Researcher: The target is bacterial deoxyuridine 5'-triphosphate nucleotidohydrolase: MLKVKIVRLNKQAFLPVYATRHAAGMDVSACLEAPVVVAPGSAELIATGLAIELPEGYEAQLRPRSGLALRNLISLPNSPATIDADYRGEVKVILVNHGRDPFKVSHGDRIAQMVVARVEQVSFVEVDTLGDTERGEGGFGHTGMGQG

The starting minibinder is: SNGLSEYGQRRLQGYIELSASTIAKILKLSPEKRRRVAELMAEYVFKDVSNEEFAKIVIKEVGLPDTKKHRETISYTFYLLRMKLKQIRREEQ

The two are predicted to dock like this:
């Protein structure tokens, strides 16, 4: 399992957690001294109290939580928000409220997902043809019958 | 240009405008001040300045309060913009 160094810049900060054993991302929580209200049509910069040190070749992405997007119309601008391997500052989350209701953020609320992923640079090898697969170019029109 | 295709430059401009709009929403900037932030982002995104130095430049040039909220909002948003630029360059290699 990949090891990522993390520092609580504030002792009240919550460490990110995977909700399930197979989750692709971790829940990231707000670290606030007092609740913040994101007014309709407005945005706020939310502290997490955390800093991370990613291994070379990895990045972290902050992504919306589906529940907040669907129920509260909350987005993260420029999503996914990318943090690279040499960033040592506090991880923060920008929330924009597209809804008509105020959205309250309290300390410990889960406000984003963090996904840690490898980042690859590639070189293309130009070829005249591609290798065959059972799906090939046909997609759904082949039905998959008889190609094994 | 700075190694970006015409398409890459259009993408970058879109992210600059979104970033300036985000700063304007957080800091409650007038439309004129938002436009100045976007202009400064366009000018500085390729320059060798730290995100913190950029925040100081914006505060001074746009006439914003020098508070922790202003400094952090500008520097962090500019960092995220630069990460988008890095992604655009990576995709165009």
């Amino acid at each position: 399992m990949l090891k990522v160094k993390i520092v609580r810049l504030n002792k009240q900060a919550f460490l990110p957690v995977y909700a399930t054993r197979h989750a692709a991302g971790m829940d990231v929580s707000a670290c606030l001294e007092a609740p913040v209200v994101v007014a309709p049509g407005s945005a706020e910069l939310i502290a997490t109290g955390l800093a991370i040190e990613l291994p070379e070749g990895y990045e972290a992405q902050l992504r919306p939580r589906s529940g907040l997007a669907l129920r509260n119309l909350i987005s993260l601008p420029n999503s996914p928000a990318t943090i690279d391997a040499d960033y040592r500052g506090e991880v923060k989350v920008i929330l924009v409220n597209h809804g008509r209701d105020p959205f309250k953020v309290s300390h410990g609320d889960r406000i984003a997902q963090m996904v840690v992923a490898r980042v690859e640079q590639v070189s293309f090898v130009e070829v005249d043809t591609l290798g065959d697969t059972e799906r090939g170019e046909g997609g759904f029109g082949h039905t998959g019958m008889g190609q094994g | 240009s700075n190694g970006l295709s015409e398409y890459g430059q259009r993408r970058l401009q879109g992210y600059i405008e979104l970033s300036a709009s985000t700063i304007a929403k957080i800091l409650k900037l007038s439309p004129e001040k938002r436009r100045r932030v976007a202009e400064l982002m366009a000018e500085y995104v390729f320059k060798d300045v730290s995100n913190e130095e950029f925040a100081k430049i914006v505060i001074k040039e746009v006439g914003l309060p020098d508070t922790k909220k202003h400094r952090e909002t500008i520097s962090y948003t500019f960092y995220l913009l630069r990460m988008k630029l890095k992604q655009i360059r990576r995709e165009e290699q």

Modeller: All structures and outcomes here are computed predictions, untested by experiment.

Researcher: The first round changes binder residues R36 and E52, in helices 2 and 3, neither in steady contact with the target. Is binding impaired by R36E with E52R?

Modeller: Yes, it is predicted to be severely impaired, so the starting design remains the baseline. The variant has no reliable placement on the target, which the contacts don't explain.

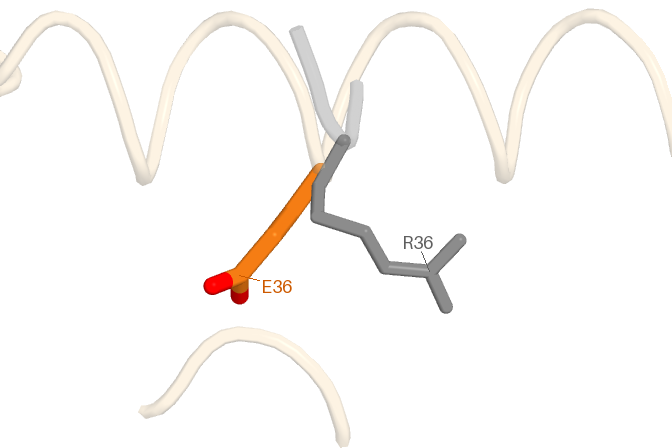
R36E has no target residue near enough to draw; close-ups show old side chains in gray, new ones in orange and target residues in blue. In every panel, a dashed line is a polar contact in that particular model; the text follows the consensus of the predictions, so the two can differ.

Researcher: In binder helix 4, E72 forms a salt bridge with target K92. Y79 rests against target I83 and Y87 and hydrogen-bonds to D84's side chain and backbone. How does E72V with Y79F alter binding?

Modeller: It sharply erodes predicted binding and is discarded. The bound arrangement is uncertain. Valine lacks the charge and phenylalanine the hydroxyl, and either loss could contribute.

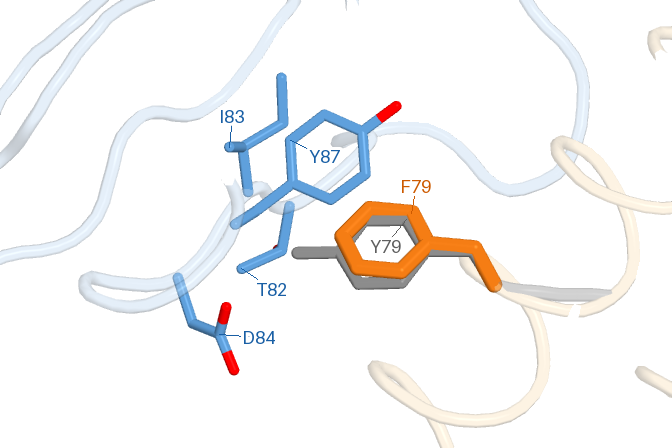
Y79F is overlaid on the baseline pose beside target T82, I83, D84 and Y87.

Researcher: Binder T73, in helix 4, only grazes target L45. Could T73R cost the binder some grip?

Modeller: Yes, the modelled grip loosens greatly, so threonine stays. No convincing complex emerges, perhaps because a long, charged arginine fits poorly beside the target's hydrophobic L45.

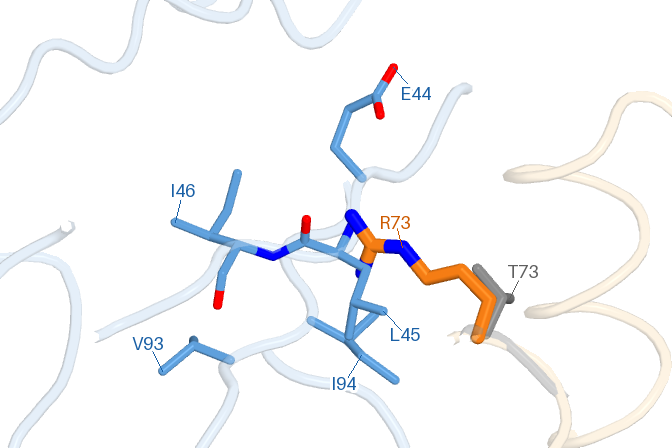
T73R is overlaid on the baseline pose near target E44, L45, I46, V93 and I94.

Researcher: Binder Y79 contacts target I83, D84 and Y87. Further along helix 4, K84 leans on target N78 and hydrogen-bonds to the backbones of N78 and P80. Are Y79L and K84L likely to reinforce the interaction?

Modeller: No, its predicted strength is about the same, and the baseline stands. The leucines touch target Y87 and N78 respectively, without the hydrogen bonds. Binder M83 gains target I83 and Y87, while binder Y76 trades Y87 for L45. Binder S19 loses its bond to target N78, and binder L80 its contact with A81. New hydrophobic packing may offset the losses.

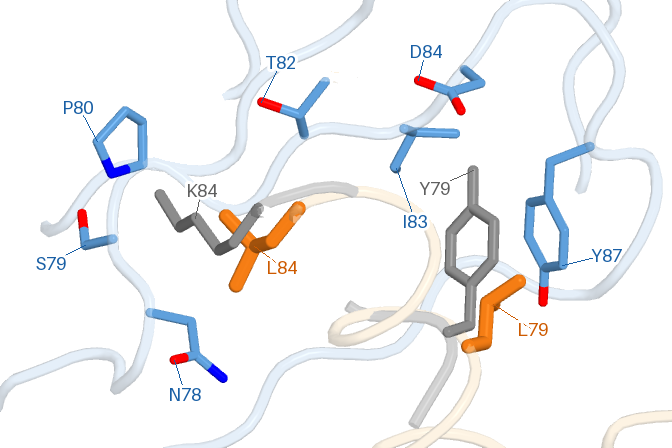
Y79L and K84L appear with target N78, P80, I83, D84 and Y87.

Researcher: Binder I26, in helix 1, sits against target A43 and E44, and binder K69, in helix 4, forms a salt bridge with E44. Is binding impaired by I26V with K69R?

Modeller: Yes, predicted binding is impaired, and neither is kept. The binder's position becomes doubtful. Valine may fall short of the target strand, or arginine may pair less well despite keeping the charge.

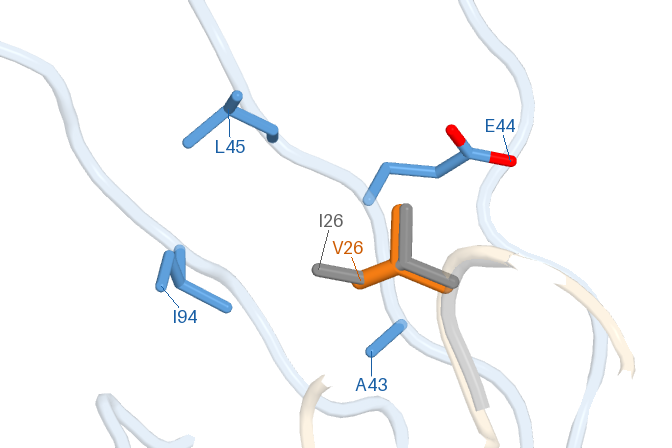
I26V appears with target A43, E44, L45 and I94.

Researcher: In binder helix 1, T22 touches target P77 and I94, a turn from I26 on target A43 and E44. Briefly, what do T22V and I26F do to binding?

Modeller: They erode it in the prediction, so both are dropped. There is no dependable pose to inspect, but the ring may crowd the strand, or threonine's hydroxyl may be missed.

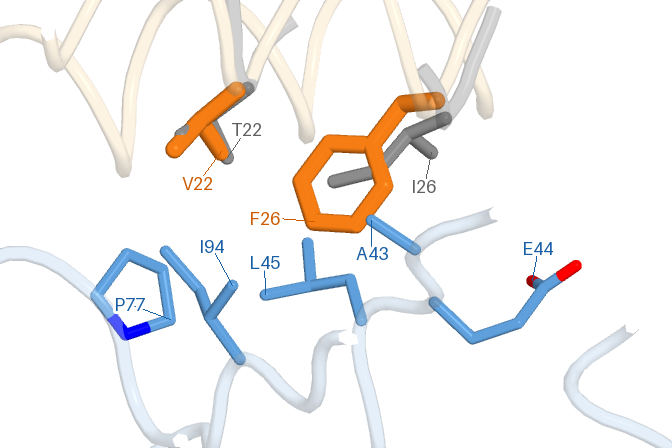
T22V and I26F appear with target A43, E44, L45, P77 and I94.

Researcher: Binder S19, in helix 1, hydrogen-bonds to target N78. Binder R90, in helix 4, pairs with target E59 and lies against V119. Could S19D with R90F cost some grip?

Modeller: Yes, the predicted grip is far looser, and the baseline holds. The new contacts are unclear. Phenylalanine cannot keep the salt bridge and aspartate may suit target N78 poorly, though this round cannot separate them.

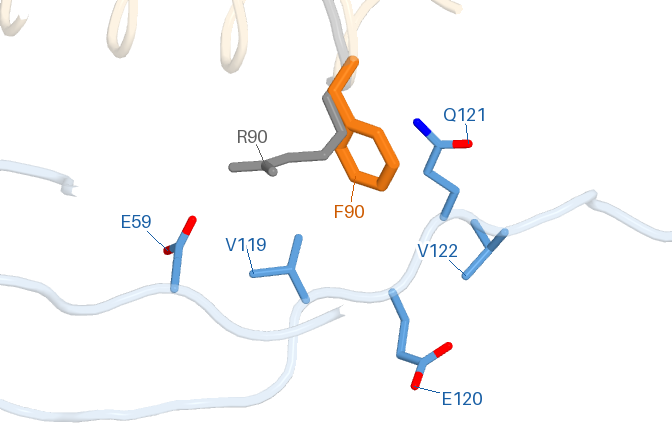
R90F is overlaid on the baseline pose near target E59, V119, E120, Q121 and V122.

Researcher: Binder L80, in helix 4, nestles against target A81. Is L80K likely to reinforce the interaction?

Modeller: No, it is expected to undermine it badly, so leucine stays. The binder finds no clear seat, plausibly because burying a charge against alanine means shedding water without gaining a partner.

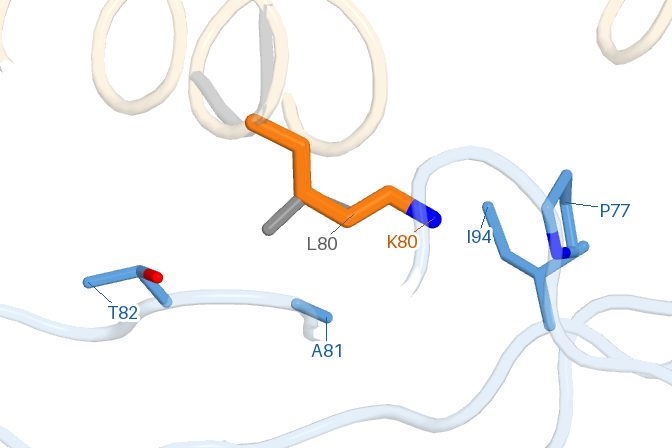
L80K is overlaid on the baseline pose near target P77, A81, T82 and I94.

Researcher: Binder L18, in helix 1, touches target N78. Binder Y76, in helix 4, lies against target Y87 and K92 and hydrogen-bonds to the latter's backbone. Is binding impaired by L18Y with Y76A?

Modeller: Yes, heavily in the prediction, and the pair is set aside. The pose is unreliable. Alanine probably leaves a gap where the ring was, and the new tyrosine could also crowd the target's N78 loop.

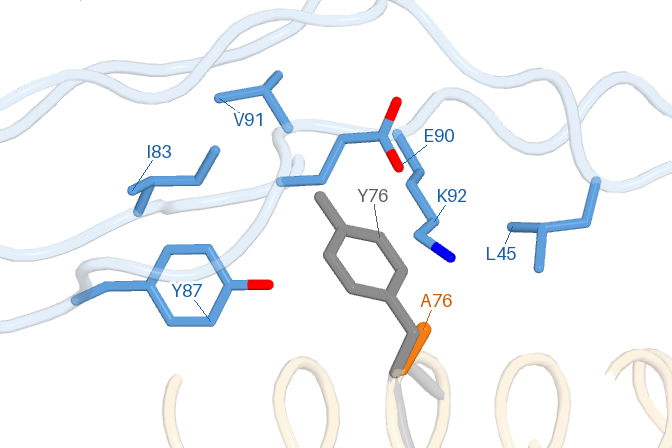
Y76A is overlaid on the baseline pose near target L45, I83, Y87 and K92.

Researcher: S19D now comes alone, replacing the binder serine that hydrogen-bonds to target N78. Explain briefly how it alters binding.

Modeller: It erodes computed binding, so serine stays. The geometry is uncertain, but aspartate cannot donate a hydrogen bond as serine can, which may matter here. The setback is smaller than with R90F included, suggesting that R90F does harm of its own.

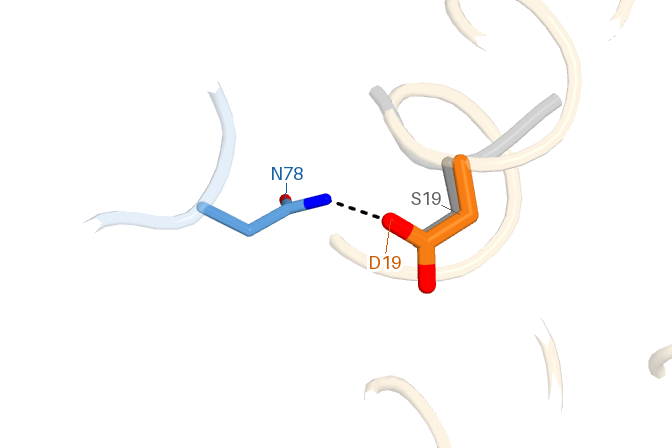
S19D appears with target N78.

Researcher: Binder T22 meets target P77 and I94, and binder I26 meets A43 and E44. Could T22Y with I26V weaken the grip?

Modeller: Yes, the modelled grip loosens drastically, and neither carries forward. No trustworthy complex forms. This fares worse than I26V with K69R, hinting that tyrosine is too bulky for threonine's place.

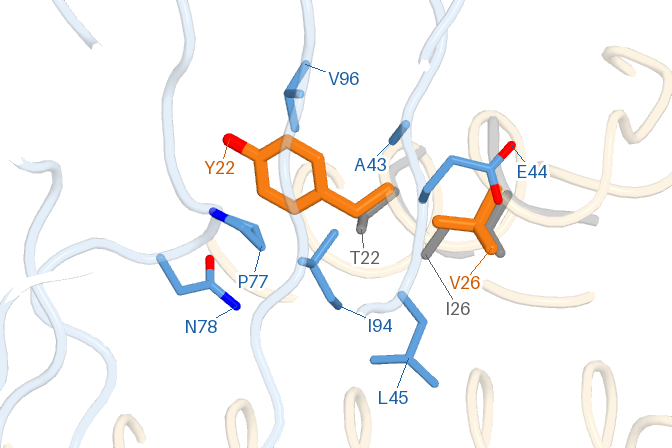
T22Y and I26V appear with target A43, E44, P77, N78 and I94.

Researcher: Binder K69 pairs with target E44, while binder Y79 engages target I83, D84 and Y87. Are K69Y and Y79H likely to reinforce the interaction?

Modeller: No, they are predicted to undermine it greatly, leaving the baseline in place. The docking is unresolved. Losing the salt bridge could be responsible, as could putting a smaller, more polar ring against target I83 and Y87.

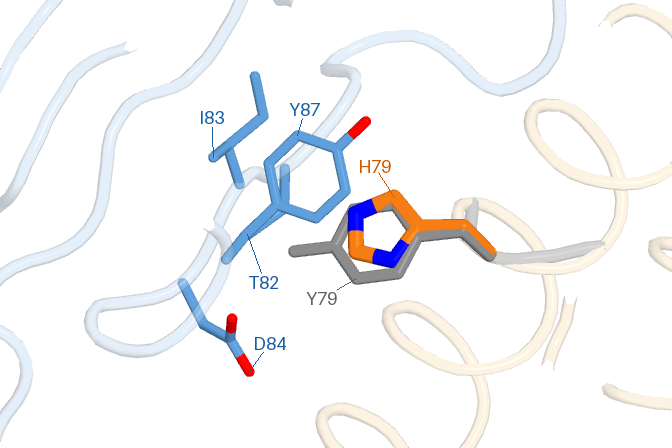
Y79H is overlaid on the baseline pose beside target T82, I83, D84 and Y87.

Researcher: Binder M83, in helix 4, rests on target T82 and D84. Is binding impaired by M83Q?

Modeller: Not at all; predicted binding is greatly enhanced, and this becomes the baseline. Glutamine still touches target T82 and adds a hydrogen bond to D84. Elsewhere, binder Y15's backbone bonds to target N78, and binder K25 reaches target S42. The amide probably helps by offering the aspartate a donor at about methionine's length.

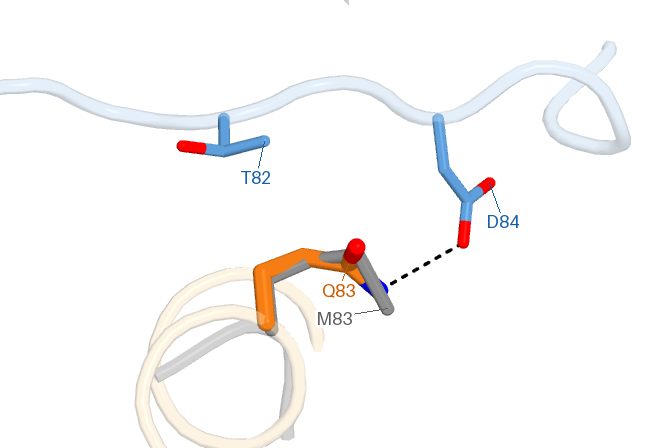
M83Q appears with target T82 and D84.

Researcher: In this baseline's helix 1, Y15 touches target N78 and makes that backbone bond, while L18 touches target P77 and N78. How do Y15F and L18Q affect binding?

Modeller: They strongly boost predicted binding and join M83Q in the baseline. Binder F15 keeps both interactions with target N78, and binder Q18 touches N78 but no longer P77. Glutamine may suit the polar asparagine, but the contacts don't explain the gain, and neither change can be credited alone.

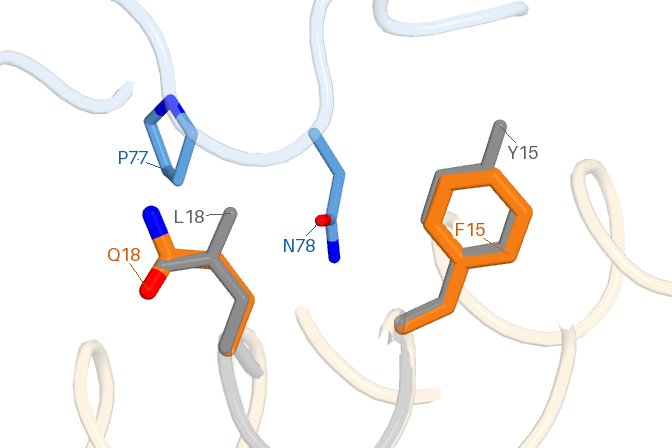
Y15F and L18Q appear with target P77 and N78.

Researcher: Binder E72 pairs with target K92, and binder Q83 touches target T82 and D84, hydrogen-bonding to the latter. Could E72D with Q83M cost some grip?

Modeller: No, the computed grip stays much as before, and the baseline keeps E72 and Q83. Aspartate preserves the salt bridge, methionine keeps the packing without the hydrogen bond, and binder K68 comes near the like-charged target K92. Glutamine's advantage may depend on the surrounding sequence, or E72D may compensate for its removal.

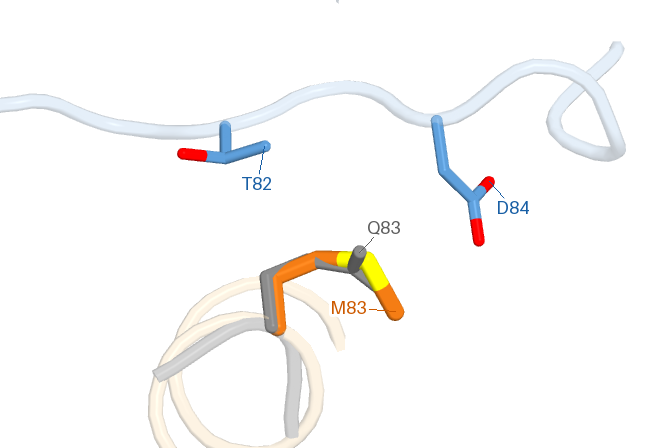
Q83M appears with target T82 and D84.

Researcher: Binder Y79 still lies against target I83 and Y87 and hydrogen-bonds to D84. Is Y79Q likely to reinforce the interaction?

Modeller: No, it is predicted to undermine it severely, so tyrosine stays. Glutamine keeps only the contact with target Y87, while binder Y76 picks up target L45. Leucine loses the same contacts yet is tolerated alongside K84L, so hydrophobic character may matter here, though the backgrounds differ.

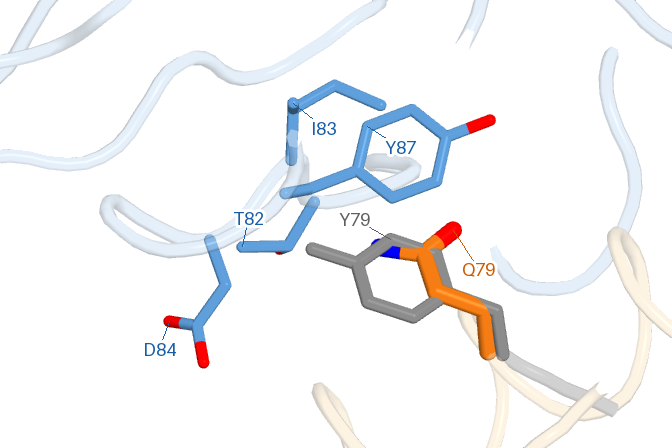
Y79Q appears with target T82, I83, D84 and Y87.

Researcher: Which design is best overall?

Modeller: The one carrying Y15F, L18Q and M83Q, with a confidently modelled interface and far better predicted binding than the start: SNGLSEYGQRRLQGFIEQSASTIAKILKLSPEKRRRVAELMAEYVFKDVSNEEFAKIVIKEVGLPDTKKHRETISYTFYLLRQKLKQIRREEQ

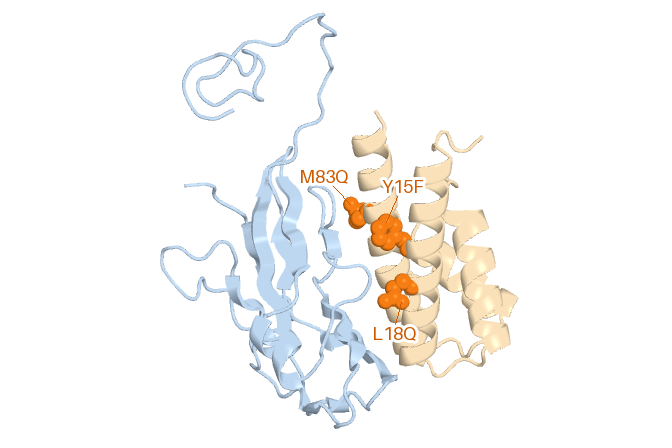
The final complex shows the target in pale blue and the binder in pale orange, with side chains that differ from the start as orange spheres.

Researcher: What does this target want from a binder?

Modeller: The predictions favor an interface carried by binder helices 1 and 4. On helix 1, they favor F15 and Q18 together, plus a small hydrogen-bonding S19, around target N78. Compact T22 meets target P77 and I94, and aliphatic I26 meets target A43 and E44.

On helix 4, they favor tyrosines at 76 and 79 against target Y87 and nonpolar L80 against target A81. Target D84 takes hydrogen bonds from binder Y79 and Q83 and a salt bridge from binder K86. Binder K69, E72 and R90 supply opposite charges to target E44, K92 and E59 respectively.

The clearest things to avoid in the binder are arginine at 73, lysine at 80, aspartate at 19 and glutamine at 79, each predicted to weaken binding on its own. Added aromatic bulk at 18, 22 or 26, alanine at 76, lost salt bridges and charge reversals at 36 and 52 also look unfavorable, but that evidence comes only from paired changes.